Antibody Fv designs against a Chitinophagaceae response regulator

The target is a response regulator from Chitinophagaceae, possibly a single domain of it: MTNRKNVLVVDDDPVFKLIAKKLFERSGDFFDLTFAENGLEAIELLKTTIEQKAKPLPDIILLDIEMPIMNGWGFMEEFVKFPSEETRNISVYTVSSSIAQEDKNRTASYPQIKAYITKPLTVDIIRGIAGLS

The starting Fv, with heavy (HC) and light (LC) chains each numbered sequentially: VH: QVQLQQPGAELVKPGASVKLSCKASGYTFTDHWMHWVKQRPGRGLEWIGRIDPDDGYTAYNEKFKSKATLTVDKPSSTAYMALSSLTSADSAVYYCARSAERQYYAMAYWGQGTTLTVSS VL: QAVVTQESALTTSPGETVTLTCRSSTGAVTDKIYANWVQEKPDHLFTGLIGGTSDRLPGVPARFSGSLIGDKAALTITGGQTEDEAIYFCALQKGEVQVFGGGTKLTVL

The two are predicted to dock like this:
Amino acid sequence: MTNRKNVLVVDDDPVFKLIAKKLFERSGDFFDLTFAENGLEAIELLKTTIEQKAKPLPDIILLDIEMPIMNGWGFMEEFVKFPSEETRNISVYTVSSSIAQEDKNRTASYPQIKAYITKPLTVDIIRGIAGLS
Amino acid sequence: QVQLQQPGAELVKPGASVKLSCKASGYTFTDHWMHWVKQRPGRGLEWIGRIDPDDGYTAYNEKFKSKATLTVDKPSSTAYMALSSLTSADSAVYYCARSAERQYYAMAYWGQGTTLTVSS
Amino acid sequence: QAVVTQESALTTSPGETVTLTCRSSTGAVTDKIYANWVQEKPDHLFTGLIGGTSDRLPGVPARFSGSLIGDKAALTITGGQTEDEAIYFCALQKGEVQVFGGGTKLTVL
Repeated sequence: MTNRKNVLVVDDDPVFKLIAKKLFERSGDFFDLTFAENGLEAIELLKTTIEQKAKPLPDIILLDIEMPIMNGWGFMEEFVKFPSEETRNISVYTVSSSIAQEDKNRTASYPQIKAYITKPLTVDIIRGIAGLS
Repeated sequence: QVQLQQPGAELVKPGASVKLSCKASGYTFTDHWMHWVKQRPGRGLEWIGRIDPDDGYTAYNEKFKSKATLTVDKPSSTAYMALSSLTSADSAVYYCARSAERQYYAMAYWGQGTTLTVSS
Repeated sequence: QAVVTQESALTTSPGETVTLTCRSSTGAVTDKIYANWVQEKPDHLFTGLIGGTSDRLPGVPARFSGSLIGDKAALTITGGQTEDEAIYFCALQKGEVQVFGGGTKLTVL
């Protein structure tokens, strides 16, 4: 059985999600992708997964910052409330079109966030992410 | 039933170019990558490259980047490989092969091959 | 470009287990380098067997399995049959490219 990494992609943009799917496919590694439309949907998915233990938690979360209902920062505020034993092996990567230093600085305030990725995603970025998880 | 149909043979002169075809049927053409492989007698197999028919994205063996060009025609469900500046070293059997899954480079289904002869 | 090495020839008997190996000159076959196995029977009849080092492709008999042994990929045929006489190629995949080995001629006597 090929070992697959579990990736949760949190983004409200259907074009971005399609592009991300193709980039992971082309990376030369094996991934199982799950999608959430916003931070709230992502938190609910994690909560259900932890409570039910029916399937593995994600190894990687790609987190868009600008989303309706709950943005990426709202997700992070709720994510850090999970018991660390449940989430310590989850690597979060923020993904944004913004190059603002304030957003980069805010990312750095969360040790759970491994990197701030400026869009667009590339195959090389995905390979880097796969090697750091 | 997955089928990859290739012409049996092509005869071309040195220095010319050729465009080899691979017509796919029995599956959704844009859902699977198409690979191309070269086989010379007694020399085994060489992977040339692959193309994603959905958007034309390609990856090539470095050895073949200046020799081969992969394209597709979606309406006809046909993949093409163009070979340029042909020499006798290009005489070989050329296969198209469909990936097993989109994330696999494993080539589950193969065409019959086209025998290319480069001769004056 | 990596050199991919396979045994040139192996002989087995019906009912016996045989293991073919596949090695890269540039590194171990690991979670970043995957082996894809292909069978060639007479008259250029090619069939994919294994993808992703260990995943049996649809329709492939259960006697074929892929694995890692040390730093090499392996194709194991458990209880080999006379129709398994063929040439077996591995292709080692790293990133977006793959490279074939020279192939192993398996004779079943």

All structures and changes in binding described here come from computer prediction, and none was measured in the laboratory.

The first design combines HC Asp52→Thr with LC Gly52→Ala, and predicted binding is much weaker than for the starting Fv, which serves as the baseline. HC Asp52, in CDR-H2, forms salt bridges with Lys22 and Arg26 on a target helix, and neutral threonine cannot supply that charge. LC Gly52, in CDR-L2, hydrogen-bonds through its backbone to target Thr2, where an added methyl group may crowd the approach. The variant has no reliable binding arrangement, and either change could be responsible.

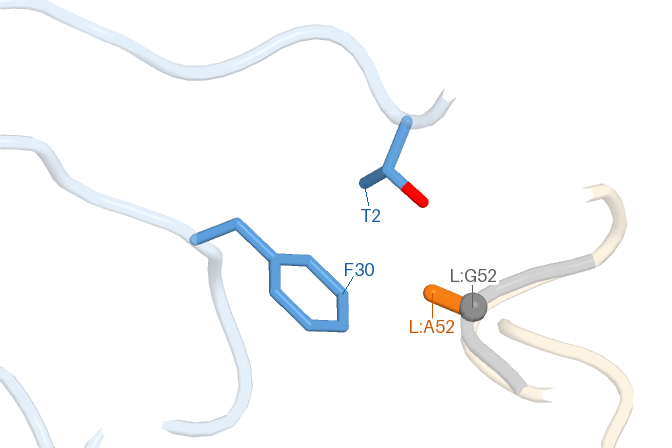
LC Gly52→Ala near target Thr2 and Phe30, with the variant laid onto the baseline pose (old side chain gray, new orange, target residues blue). The close-ups each come from a single predicted structure, whose polar contacts are dashed; only those that persist from model to model count as bonds in the text.

Pairing HC Gln103→Asn with LC Gly95→Lys makes predicted binding far weaker. HC Gln103, in CDR-H3, rests against target Glu25 and Phe30 and hydrogen-bonds to the backbone of Phe31. Asparagine keeps the amide but is one carbon shorter and may fall short. LC Gly95, in CDR-L3, only grazes target Ser27, Gly28 and Arg127, so lysine could bring both crowding and charge repulsion. No dependable pose emerges to test either idea.

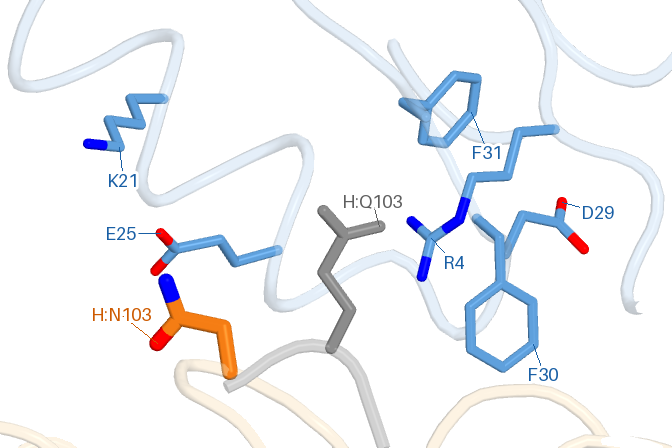
HC Gln103→Asn overlaid on the baseline pose, with target residues including Glu25, Phe30 and Phe31.

With HC Asp52→Asn and LC Gln93→Phe, predicted binding is much weaker. Asparagine preserves the shape of aspartate while removing the charge that pairs with target Lys22 and Arg26. Phenylalanine puts a bulky ring in CDR-L3, where glutamine only brushes target Gly28. The complex is too uncertain to apportion the loss.

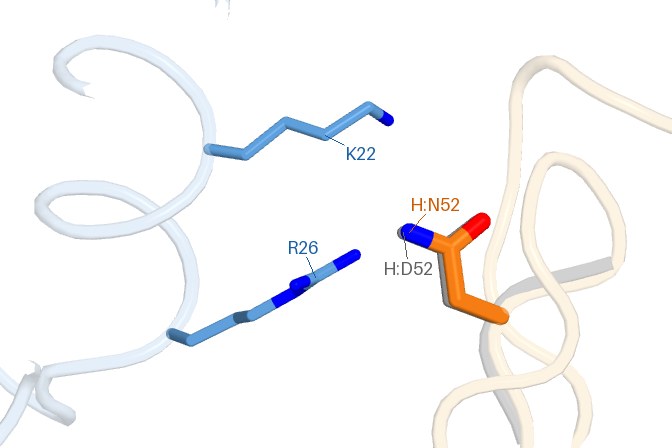
HC Asp52→Asn overlaid on the baseline pose beside target Lys22 and Arg26.

LC Gly52→Ser, made alone, gives weaker predicted binding. Serine retains the backbone group that bonds to target Thr2, yet the Fv cannot be placed with confidence. Together with the alanine design, this suggests that the position needs the small size or backbone freedom of glycine.

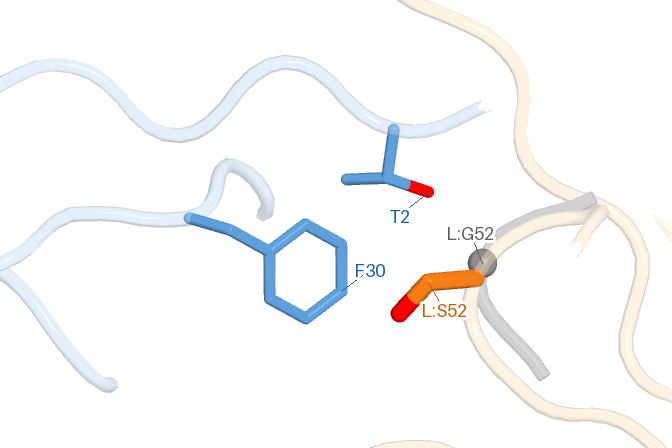
LC Gly52→Ser with target Thr2 and Phe30.

The change LC Ser54→Thr makes predicted binding stronger, and this design becomes the baseline. In CDR-L2, the serine hydrogen-bonds to the backbone of target Met1. Threonine keeps that bond, adds another to the backbone of Thr2 and packs against Met1, plausibly steadying the target's N-terminus. Elsewhere, HC Arg102 in CDR-H3 leaves target Glu25 and the like-charged Lys22. It now forms a salt bridge with target Asp32 and a backbone hydrogen bond with Arg4, although Arg4 is also positive. The gain may reflect either set of contacts.

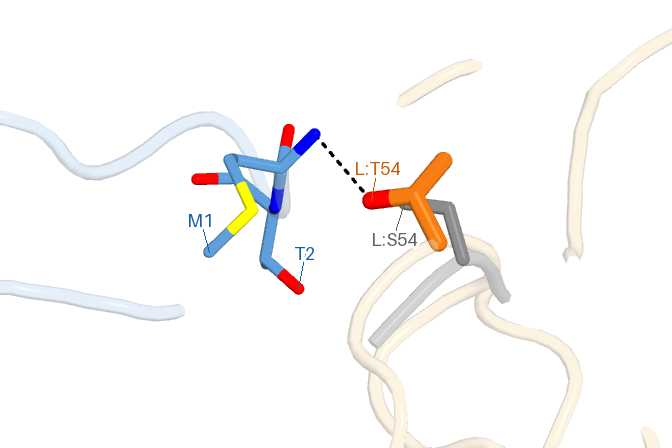
LC Ser54→Thr with target Met1 and Thr2.

On this baseline, HC Asp52→Ser with LC Tyr34→Ile leaves predicted binding far weaker. Serine removes the charge facing target Lys22 and Arg26, and any relief from repulsion by nearby Glu25 does not rescue the design. LC Tyr34, in CDR-L1, hydrogen-bonds to target Asp29 and lies against Asp29 and Phe30, whereas isoleucine has neither hydroxyl nor ring. Both losses are plausible causes, but there is no trustworthy pose to inspect.

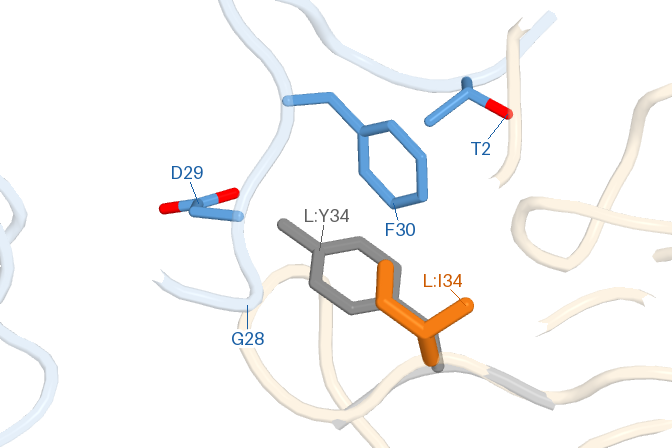
LC Tyr34→Ile overlaid on the baseline pose, with target Thr2, Gly28, Asp29 and Phe30.

For LC Gly51→Arg together with LC Asp55→Tyr, predicted binding is much weaker. LC Gly51 is a framework residue in marginal contact with target Thr2. LC Asp55, in CDR-L2, packs against target Met1 and Thr2 and makes hydrogen bonds with Thr2, including its backbone. Two large side chains may leave too little room for the N-terminus, though the variant yields no convincing complex.

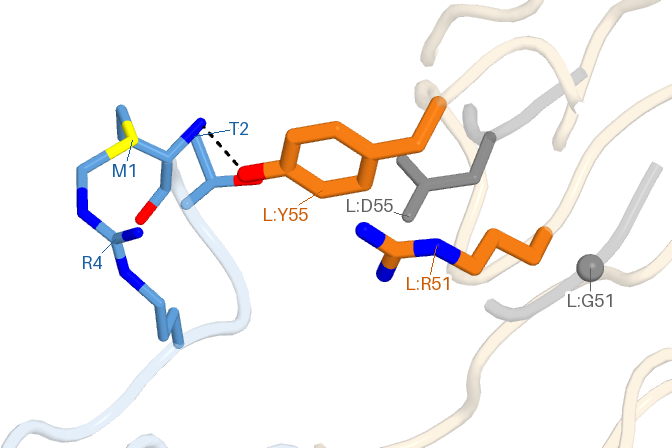
LC Asp55→Tyr and LC Gly51→Arg with target Met1, Thr2 and Arg4.

A design carrying HC Arg102→Lys and LC Gln93→Arg is predicted to bind more weakly. In the baseline, HC Arg102 engages target Arg4 and Asp32, and LC Gln93 hydrogen-bonds to the backbone of Gly28. The variant adopts a different pose, with the lysine against target Pro120 and the new arginine forming a salt bridge with Asp13 and touching Val15. These new contacts apparently do not repay the loss of the original arrangement.

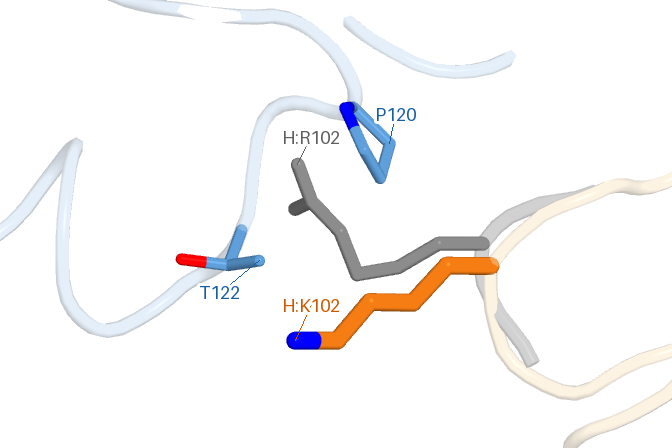
HC Arg102→Lys near target Pro120 and Thr122, with the baseline binder laid onto the variant's pose.

Introducing HC Tyr104→His and LC Thr54→Ile produces stronger predicted binding, and both changes pass into the baseline. Histidine, in CDR-H3, still packs against target Glu25 but lacks the tyrosine's hydrogen bond to it. Isoleucine gives up the hydrogen bonds to the backbone of target Met1 and Thr2 and packs against both residues instead. Meanwhile, HC Tyr105 gains a hydrogen bond to the backbone of target Gly28. The smaller ring at HC 104 may let its neighbor settle closer, but neither change can be credited separately.

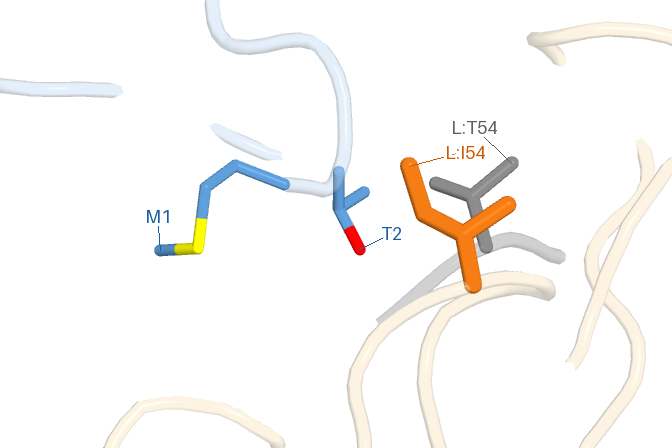
LC Thr54→Ile with target Met1 and Thr2.

When HC His104→Lys accompanies HC Tyr105→His, predicted binding becomes far weaker. Lysine packs against target Glu25 without forming the salt bridge its charge might suggest. HC Tyr105 hydrogen-bonds to the backbone of target Glu25, Arg26 and Gly28 and rests on Gly28, while the shorter histidine keeps only the Glu25 bond. HC Arg102 also loses its hold on target Arg4. LC Tyr34 picks up contacts with target Asn3 and the Phe30 backbone, which seem insufficient to offset a loosened CDR-H3.

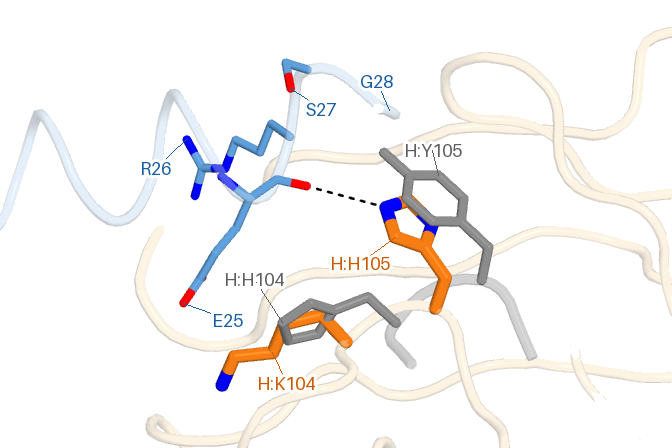
HC Tyr105→His and HC His104→Lys with target Glu25, Arg26, Ser27 and Gly28.

HC Tyr57→Gly plus LC Gly95→Tyr results in much weaker predicted binding. Glycine removes the CDR-H2 ring that lies against target Arg26. Tyrosine, like lysine earlier, adds bulk at LC 95 near target Ser27, Gly28 and Arg127. Lost packing, crowding or both could explain why no credible pose is found.

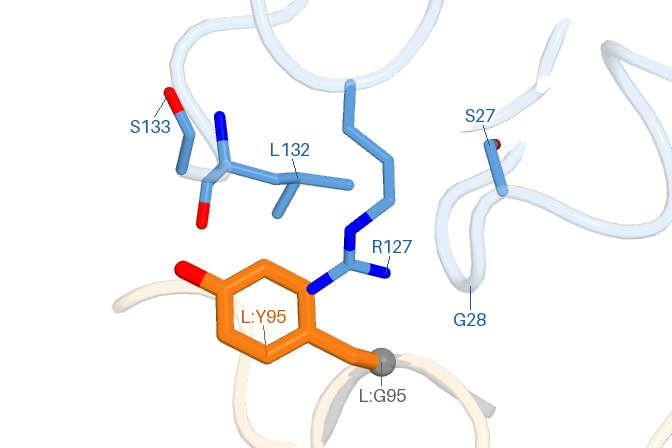
LC Gly95→Tyr overlaid on the baseline pose, with target residues including Ser27, Gly28 and Arg127.

With LC Lys32→Arg and LC Ile54→Ser, predicted binding is stronger, and the pair is carried forward. In CDR-L1, the lysine forms a salt bridge with target Asp29, hydrogen-bonds to the backbone of Ala130 and touches Leu132. Arginine keeps the salt bridge, packs against Ala130 and bonds instead to the backbone of Arg127, despite their like charges. Its broad guanidinium group may suit this bridge between a loop and a helix. The restored serine hydrogen-bonds to the backbone of target Met1 and Thr2 and still packs against Met1, while LC Asp55 gains a salt bridge with Arg4. The contribution of each change is unresolved.

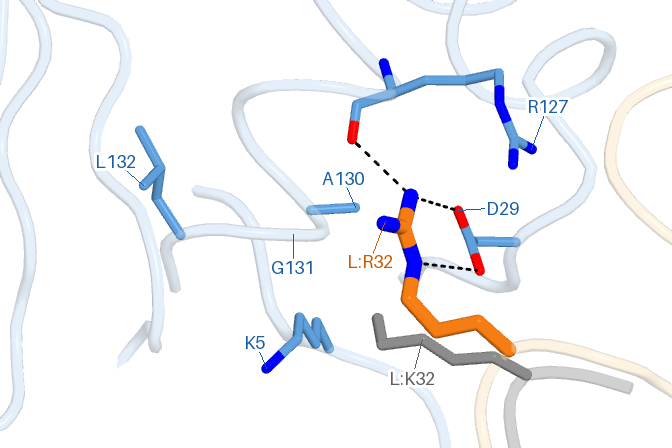
LC Lys32→Arg with target residues including Asp29, Arg127, Ala130 and Leu132.

On its own, HC Asp52→Gln makes predicted binding much weaker. Glutamine hydrogen-bonds to and packs against target Arg26, but both salt bridges from this position disappear. HC Asp55 gains one with target Lys22, while LC Asp55 loses its own with Arg4. All four neutral replacements at HC 52 occur in designs with far weaker predicted binding, and this isolated change is the best evidence that the charge matters.

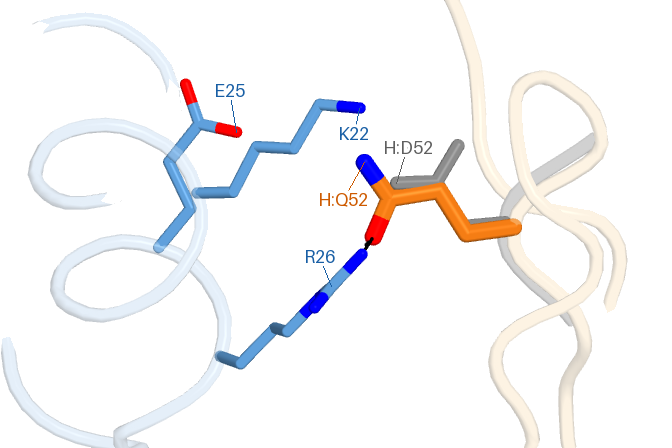
HC Asp52→Gln with target Lys22, Glu25 and Arg26.

The single change LC Asp55→Asn gives far weaker predicted binding. Asparagine retains one hydrogen bond to target Thr2 but loses the salt bridge with Arg4, the bond to the Thr2 backbone and the packing against Met1 and Thr2. HC Arg102 loses its hydrogen bond and packing with target Arg4, and HC Gln103 its bond to Thr2, although LC Tyr34 now touches Thr2. Since the shape hardly changes, the carboxylate probably organizes the N-terminus for both chains.

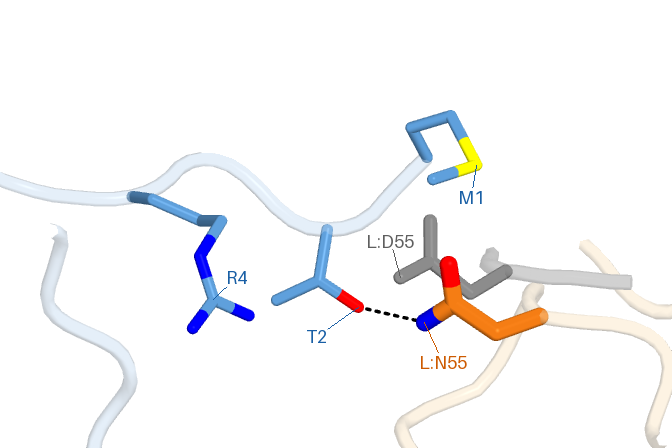
LC Asp55→Asn with target Met1, Thr2 and Arg4.

The best design overall is the baseline established by LC Lys32→Arg and LC Ile54→Ser. Its modelled interface is confident, and its predicted binding is much stronger than at the start. Because LC 54 has returned to serine, it differs from the starting Fv only by HC Tyr104→His and LC Lys32→Arg.

Its sequence is: VH: QVQLQQPGAELVKPGASVKLSCKASGYTFTDHWMHWVKQRPGRGLEWIGRIDPDDGYTAYNEKFKSKATLTVDKPSSTAYMALSSLTSADSAVYYCARSAERQHYAMAYWGQGTTLTVSS VL: QAVVTQESALTTSPGETVTLTCRSSTGAVTDRIYANWVQEKPDHLFTGLIGGTSDRLPGVPARFSGSLIGDKAALTITGGQTEDEAIYFCALQKGEVQVFGGGTKLTVL

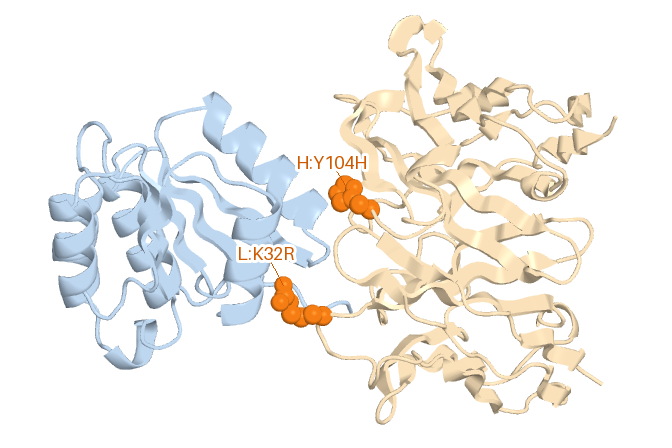
The whole final complex, with the target pale blue, the binder pale orange and side chains that differ from the start as orange spheres.

Against this target, the predictions most clearly favor two acidic anchors: HC Asp52 facing target Lys22 and Arg26, and LC Asp55 facing Thr2 and Arg4. HC Asp54 and HC Asp55 add salt bridges around the first, with HC Trp33 and HC Tyr57 packing against Arg26. They also favor glycine at LC 52, whereas LC 54 accommodates serine, threonine or isoleucine, depending on context.

Evidence from paired changes is less certain. It supports arginine at LC 32 and HC 102, opposite target Asp29 and Asp32 respectively, a compact histidine at HC 104 against Glu25, and a long amide at HC 103 beside Phe30. Tyrosines at HC 105 and LC 34 supply both packing and hydrogen bonds along the target's Gly28 to Phe30 stretch. The predictions disfavor neutralizing either acidic anchor, even with a similar amide, and more tentatively, trimming those tyrosines or adding bulk at LC 51, 93 or 95.